# Changing a nanobody against a Xanthomonas HAD family hydrolase

The surface this nanobody covers on its target, a HAD family hydrolase from Xanthomonas, takes in helices, loops and a short strand. It offers a mixture of hydrophobic side chains, charges and exposed backbone.

Target: MPDRVGIIGLMDYLAAQRMPRAVATSTQRPLALRKLEAADLLWRFDAVCTASDVVHPKPAPDIYLLAARTLAVDPAHCLVLEDSPTGVRAALAAGMTPIQIPDLLEPDATVRALGHRILPSLVDAQRLLEARLSG

Starting binder: QVQLVESGGGLVQPGGSLRLSCAASGSIFGSYRTGWYRQAPGEQRESVASMFESGSTNYADSVKGRFTISRDNAKNTVALQMNSLKPEDTAVYYCHALTIRGGRITHYWGQGTQVTVSS

This is the structural model for those sequences.
């Protein structure tokens, strides 16, 4: 996960756009912070929401709703980048817009029926955002 | 509120040394993480050295063994000792501090100090 192609470029782009950024991870807080620091990602975020901070895990929306509250933003205006169907379901339940970047497994028909955007990489997600914000 | 001010940059020959200092207007260097970043023209900002609340340190591979981060909590300062400087170390160096409260991350950045390594 920390070594995902395109993550640094995407984070730099979002920072240049002054967009609030949060991590919403199923990992417990001590390990989550260590992983983010090891990947040189922690300093790039405005909030860190972890499994330690919520009672109900994904696919429940709790962690994404917490992230929106921590950033003081409207969930309806939030974009979620997720690799898993469970995370996509959590984002949809929170009223957010997921973009799925599949990791190991292609989404099946049930996942595709959720109607969200699926892109092959974070580079493609950045390209999409650049087109929408510049145009 | 909290302000970070860098000093100690300048022009130095390859192989030389510089000591950067960062002064804070408050008791910020007991934060989760303090450190130094650098950015050369046309490049992305990169982490150089960091120090955690515990005193543990982390360094970029390109500077290990040459740079040392230290702090003085009583004076609210953090410093970067840079030895055996190379032309590749030429960049604007930024002081940074990071606090985490209730999951919210707050960032404090200095304005930067130029370091130029040239013969």
């Amino acid at each position: 996960m920390p070594d995902r192609v395109g993550i640094i470029g995407l984070m730099d782009y979002l920072a240049a756009q002054r967009m609030p950024r949060a991590v919403a991870t199923s990992t417990q807080r001590p390990l989550a912070l260590r992983k983010l620091e090891a990947a040189d990602l922690l300093w790039r975020f405005d909030a860190v929401c972890t499994a330690s901070d919520v009672v109900h895990p994904k696919p429940a929306p709790d962690i994404y709703l917490l992230a929106a509250r921590t950033l003081a933003v409207d969930p309806a205006h939030c974009l979620v980048l997720e690799d898993s169907p469970t995370g996509v379901r959590a984002a949809l339940a929170a009223g957010m817009t997921p973009i799925q970047i599949p990791d190991l497994l292609e989404p099946d028909a049930t996942v595709r029926a959720l109607g969200h955007r699926i892109l092959p990489s974070l580079v493609d997600a950045q390209r999409l955002l650049e087109a929408r914000l510049s145009g | 509120q909290v302000q970070l001010v860098e000093s100690g940059g300048g022009l130095v020959q390859p192989g030389g040394s510089l000591r950067l200092s960062c002064a804070a207007s408050g008791s910020i260097f007991g934060s989760y993480r303090t450190g130094w970043y650098r950015q050369a023209p046309g490049e992305q900002r990169e982490s150089v050295a960091s120090m955690f609340e515990s005193g543990s340190t982390n360094y970029a591979d390109s500077v290990k063994g040459r740079f040392t981060i230290s702090r003085d909590n009583a004076k609210n300062t953090v410093a970067l000792q840079m030895n055996s400087l190379k032309p590749e170390d030429t960049a604007v160096y930024y002081c940074h501090a990071l606090t985490i409260r209730g999951g919210r991350i707050t960032h404090y950045w200095g304005q930067g100090t130029q370091v130029t390594v040239s013969s």

All structures here, and the binding outcomes drawn from them, are computed rather than measured. Numbering is sequential along each chain, with no antibody scheme.

Initially, binder Tyr37, Arg45, Leu98, His107 and Trp109 surround target Trp43, while binder Arg33 and Phe52 meet target Glu37. The binder's third complementarity-determining loop, CDR3, runs along target Phe45 to Val48. Each mutant is compared with its parent, the best design so far.

## Histidine in place of Arg33

With histidine in place of Arg33, the binder is predicted to bind more strongly. This CDR1 position gives up a salt bridge to target Glu37 and now only grazes target Trp43, while binder Ile100 shifts from target Leu33 to Leu42. These contacts do not readily explain the gain. His33 is carried forward.

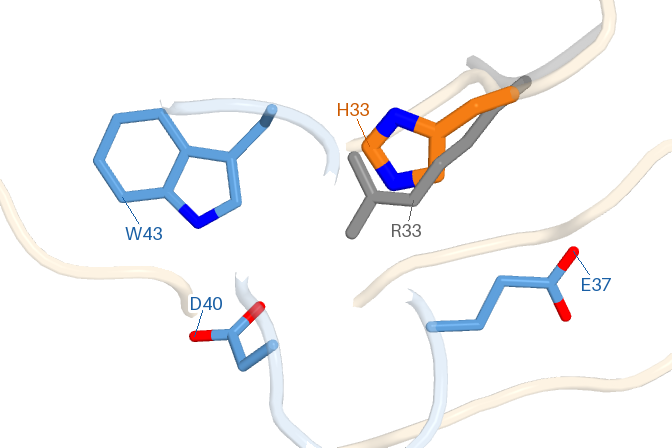
Histidine (orange) in place of binder Arg33 (gray), with target Glu37, Asp40 and Trp43 (blue). In every panel, a dashed line is a polar contact in that particular model; only those that persist from model to model count as bonds in the text.

## Tyrosine in place of Phe52

Tyrosine in place of Phe52 has essentially no predicted effect on binding. The CDR2 ring still rests against target Glu37 and adds a hydrogen bond to its backbone, which may only repay the cost of removing water. The parent stays.

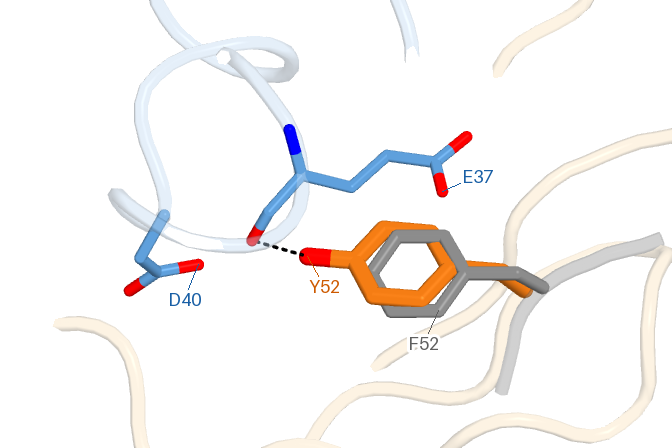
Tyrosine in place of binder Phe52, with target Glu37 and Asp40.

## Arginine in place of His33, glutamine in place of Leu98

The computed outcome for arginine in place of His33 with glutamine in place of Leu98 is a large loss. In the parent, CDR3's Leu98 lies against target Leu42 and Trp43; the mutant cannot be placed reliably. A polar amide may suit that hydrophobic patch poorly, but the changes are not separated. Neither is kept.

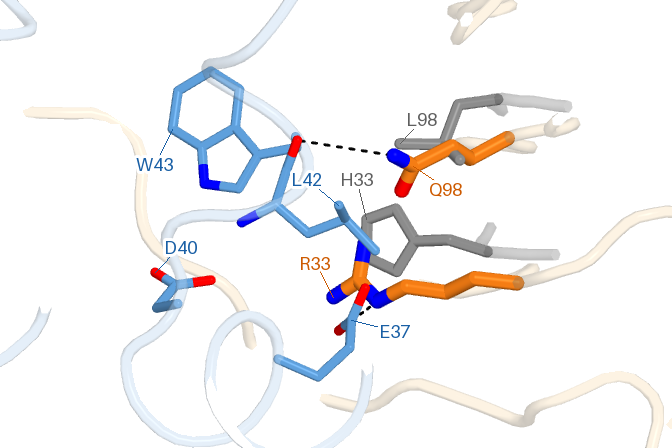
Arginine and glutamine in place of binder His33 and Leu98, with target Glu37, Asp40, Leu42 and Trp43.

## Isoleucine in place of Leu98, lysine in place of Arg104

With isoleucine in place of Leu98 and lysine in place of Arg104, the modelled grip loosens sharply. The parent's Arg104 hydrogen-bonds to the backbone of target Thr70, but the mutant has no dependable pose to compare. Both CDR3 changes look conservative, yet isoleucine branches earlier and lysine lacks arginine's broad hydrogen-bonding head. Either could be responsible, and both are dropped.

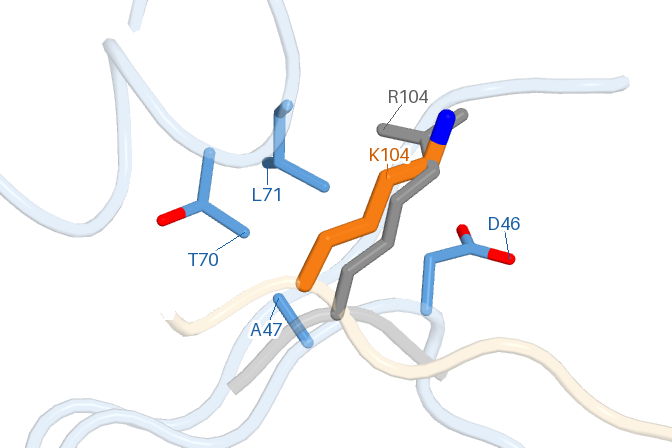
Lysine in place of binder Arg104, with target Asp46, Ala47, Thr70 and Leu71.

## Glutamine in place of Ile100

On this prediction, glutamine in place of Ile100 would make binding much weaker. The CDR3 isoleucine touches target Leu42, whereas the mutant's placement is uncertain. The site probably prefers a nonpolar side chain, and Ile100 stays.

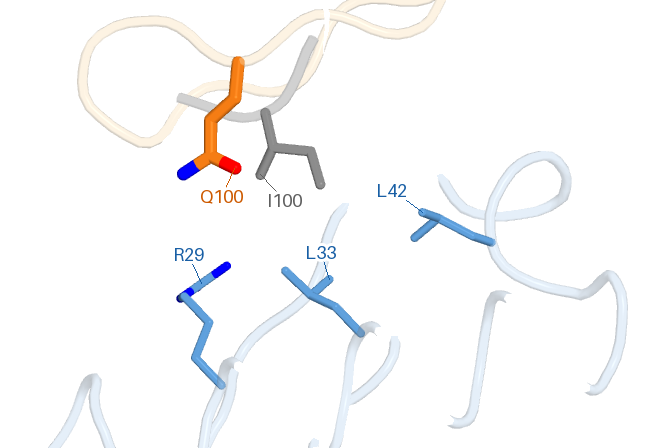
Glutamine in place of binder Ile100, laid onto the parent's pose, with target Arg29, Leu33 and Leu42.

## Leucine in place of Thr34, asparagine in place of His107

Given leucine in place of Thr34 and asparagine in place of His107, the binder is expected to bind more strongly. Position 34, in CDR1, makes no lasting target contact either way. In CDR3, Asn107 still leans on target Trp43 and hydrogen-bonds to its backbone instead of Phe45's. Binder Tyr37 gains a hydrogen bond to target Asp40, binder Ile105 reaches target Leu42, and binder Ile100 returns to target Leu33. Neither change can be credited alone, and both are carried forward.

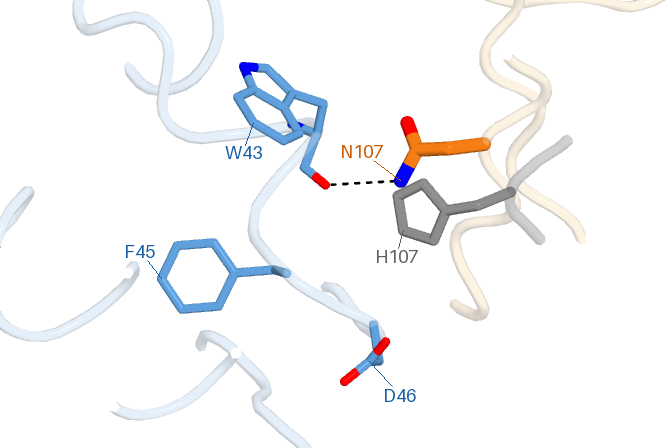
Asparagine in place of binder His107, with target Trp43, Phe45 and Asp46.

## Aspartate in place of Ser31

The predicted effect of aspartate in place of Ser31 is negligible. Neither side chain engages the target from this CDR1 position, although neighbouring binder Tyr32 loses its packing on target Leu33, Glu37 and Leu42. The parent stays.

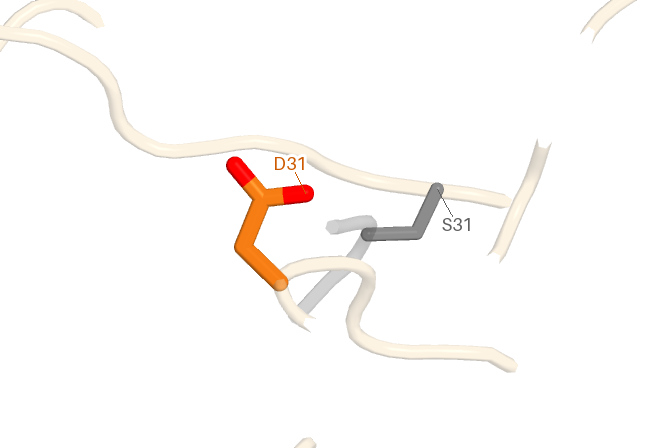
Aspartate in place of binder Ser31, with no target residue close enough to draw.

## Asparagine in place of Leu98

Against the parent, asparagine in place of Leu98 is a large predicted loss. Leucine's packing on target Leu42 and Trp43 gives way to faint contact with Glu37 and Leu42. The shorter, polar side chain probably leaves the hydrophobic patch poorly covered. Leu98 stays.

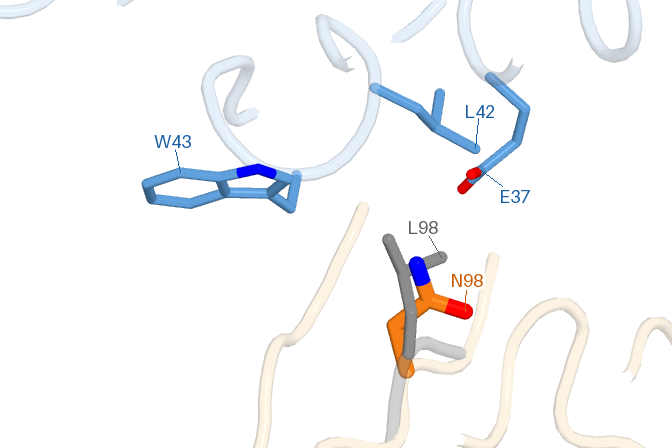
Asparagine in place of binder Leu98, with target Glu37, Leu42 and Trp43.

## Tryptophan in place of Ile105

With tryptophan in place of Ile105, the computed grip loosens greatly. This CDR3 isoleucine nestles among target Leu42, Phe45, Asp46, Ala47 and Val48, pairing its backbone with that of Asp46. No reliable pose emerges for the mutant, plausibly because the indole is too bulky. The change is dropped.

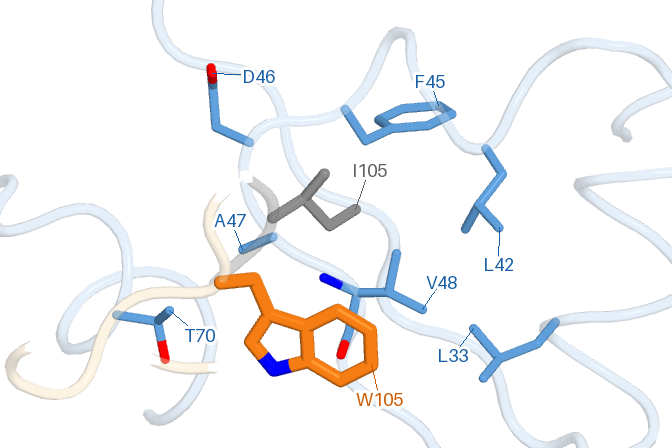
Tryptophan in place of binder Ile105, with target Leu42 and Phe45 to Val48.

## Threonine in place of Arg101

Threonine in place of Arg101 would leave predicted binding about the same. Neither residue holds a contact with the target, so this CDR3 side chain seems to contribute little. The parent stays.

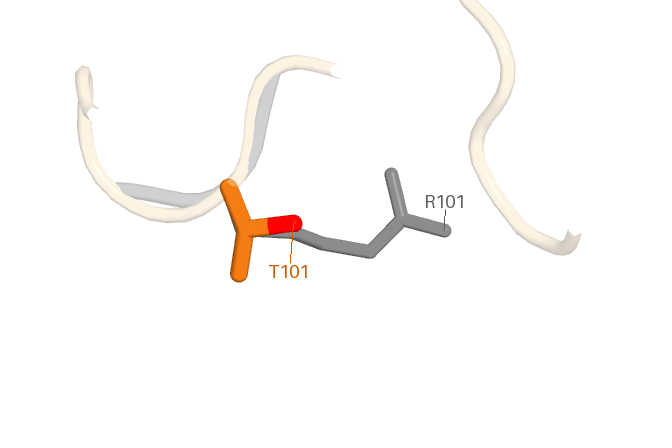
Threonine in place of binder Arg101, with no target residue near enough to show.

## Threonine in place of Ile100

With threonine in place of Ile100, the binder is predicted to bind less strongly. Packing on target Leu33 and Val48 disappears, and a new hydrogen bond from binder His33 to target Glu37 does not compensate. Threonine shares isoleucine's branching but is smaller and more polar, again suggesting a need for hydrophobic surface. Ile100 stays.

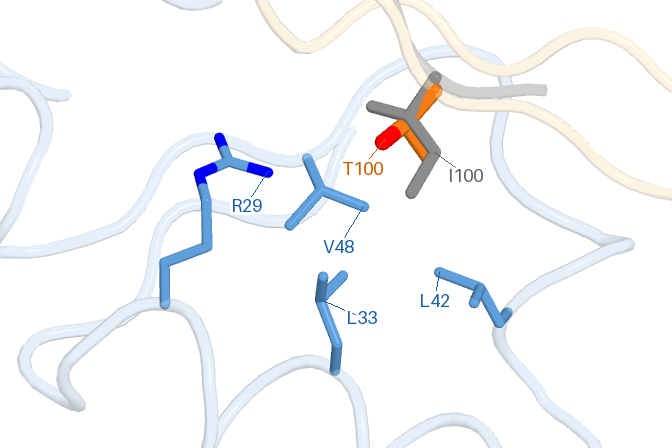
Threonine in place of binder Ile100, with target Arg29, Leu33, Leu42 and Val48.

## Arginine in place of His33, leucine in place of Arg104

Arginine in place of His33 with leucine in place of Arg104 has no appreciable computed effect. Arg33 restores the salt bridge to target Glu37, where histidine only packs. Leu104 trades a hydrogen bond to target Thr70 for packing on it. The changes could each be neutral or could cancel, and neither is kept.

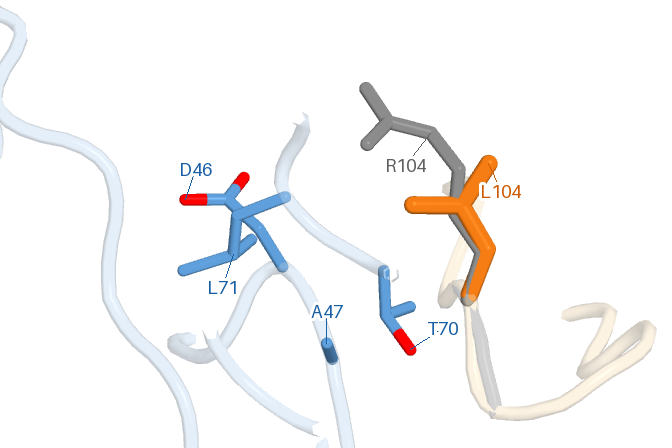
Leucine in place of binder Arg104, with target Asp46, Ala47, Thr70 and Leu71.

## Leucine in place of Phe52

The predicted outcome for leucine in place of Phe52 is a wash. Leucine rests on target Glu37 as phenylalanine does, suggesting that this contact needs no aromatic ring. Phe52 stays.

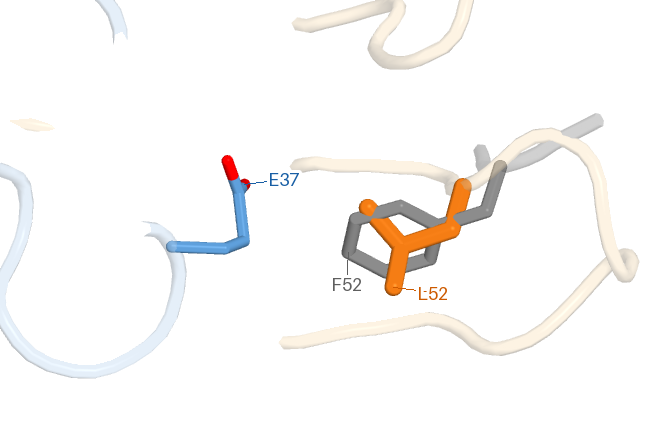
Leucine in place of binder Phe52, with target Glu37.

## Valine in place of His33

With valine in place of His33, the modelled grip tightens. Both residues lie against target Glu37, but the neighbours differ. Binder Ser50 now hydrogen-bonds to that glutamate and binder Phe52 reaches target Leu33 and Arg34, while binder Tyr32 leaves target Glu37 and Leu42. The smaller valine may let CDR2 settle closer. Val33 is carried forward.

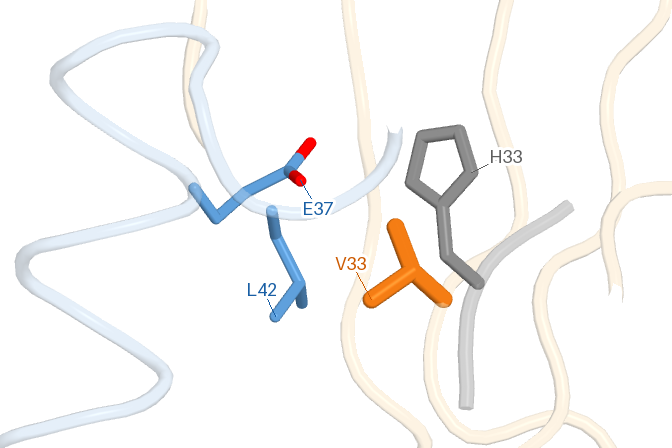
Valine in place of binder His33, with target Glu37 and Leu42.

## Phenylalanine in place of Gly103

On this prediction, phenylalanine in place of Gly103 would make binding no different. The CDR3 backbone keeps its hydrogen bond to target Val48, and the ring adds packing on target Asp53, Leu66 and Thr70. Losing glycine's conformational freedom may offset the added contact. Gly103 stays.

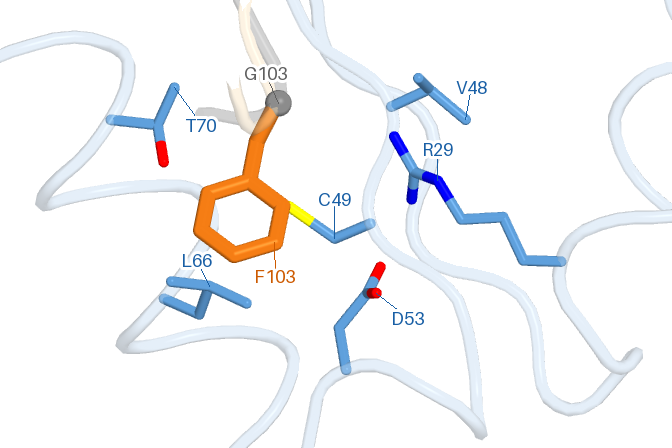
Phenylalanine in place of binder Gly103, with target Val48, Asp53, Leu66 and Thr70.

## Threonine in place of His96

Given threonine in place of His96, the binder is expected to bind far less strongly. The histidine, at the base of CDR3, only brushes target Trp43, and threonine makes no steady contact. However, binder Ser50 and Phe52 lose their newly gained contacts, so His96 may support the interface indirectly. It stays.

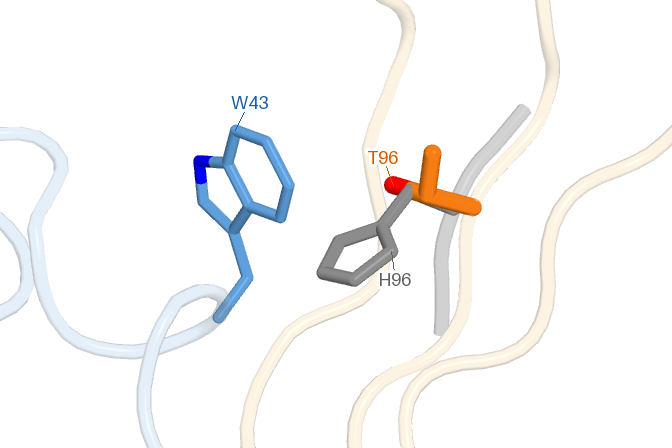
Threonine in place of binder His96, with target Trp43.

## Aspartate in place of Ser31, on the Val33 parent

The predicted effect of aspartate in place of Ser31 is now favorable. Where serine has no steady partner, aspartate forms a salt bridge with target Arg29. The same change is neutral on the His33 parent, so Val33 probably seats the binder in a way that brings the charges within reach. Asp31 is kept.

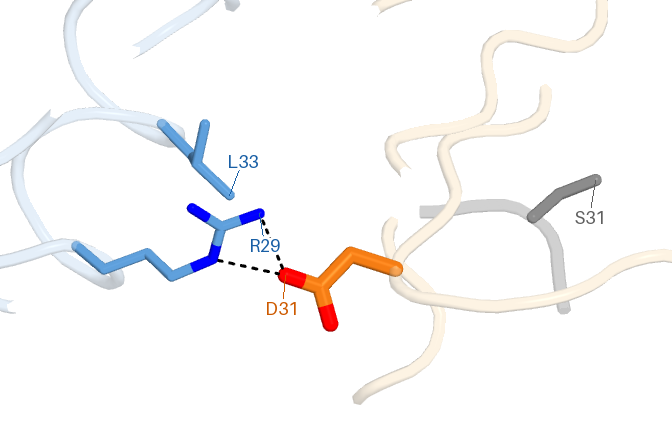
Aspartate in place of binder Ser31, with the parent laid onto the new pose beside target Arg29 and Leu33.

## What this target wants from a binder

The best design carries Asp31, Val33, Leu34 and Asn107. It has a confidently modelled interface and is predicted to bind far better than the starting binder.

Final binder: QVQLVESGGGLVQPGGSLRLSCAASGSIFGDYVLGWYRQAPGEQRESVASMFESGSTNYADSVKGRFTISRDNAKNTVALQMNSLKPEDTAVYYCHALTIRGGRITNYWGQGTQVTVSS

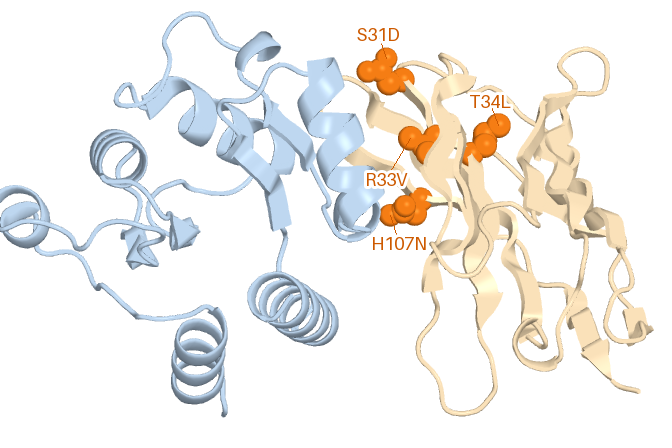
The final complex, with the target pale blue, the binder pale orange and side chains that differ from the start as orange spheres.

The predictions favor aliphatic side chains at binder Leu98, Ile100 and Ile105, together covering target Leu33, Leu42, Trp43 and Val48. Binder Gly103 and Ile105 add backbone hydrogen bonds to target Val48 and Asp46, while binder Tyr37, Asn107 and Trp109 enclose target Trp43. The benefit of Asn107 is seen only together with Leu34.

Around this core, they favor a small valine at binder position 33, with binder Ser50 and Phe52 against target Glu37. Once Val33 is present, they also favor aspartate at binder position 31, facing target Arg29. Binder positions 52, 101 and 103 tolerate the changes tried without predicted benefit, even when contacts are added.

The predictions argue against polar side chains at binder positions 98 and 100, tryptophan's bulk at 105, the pairing of Ile98 with Lys104, and threonine in place of His96, however little that histidine touches the target.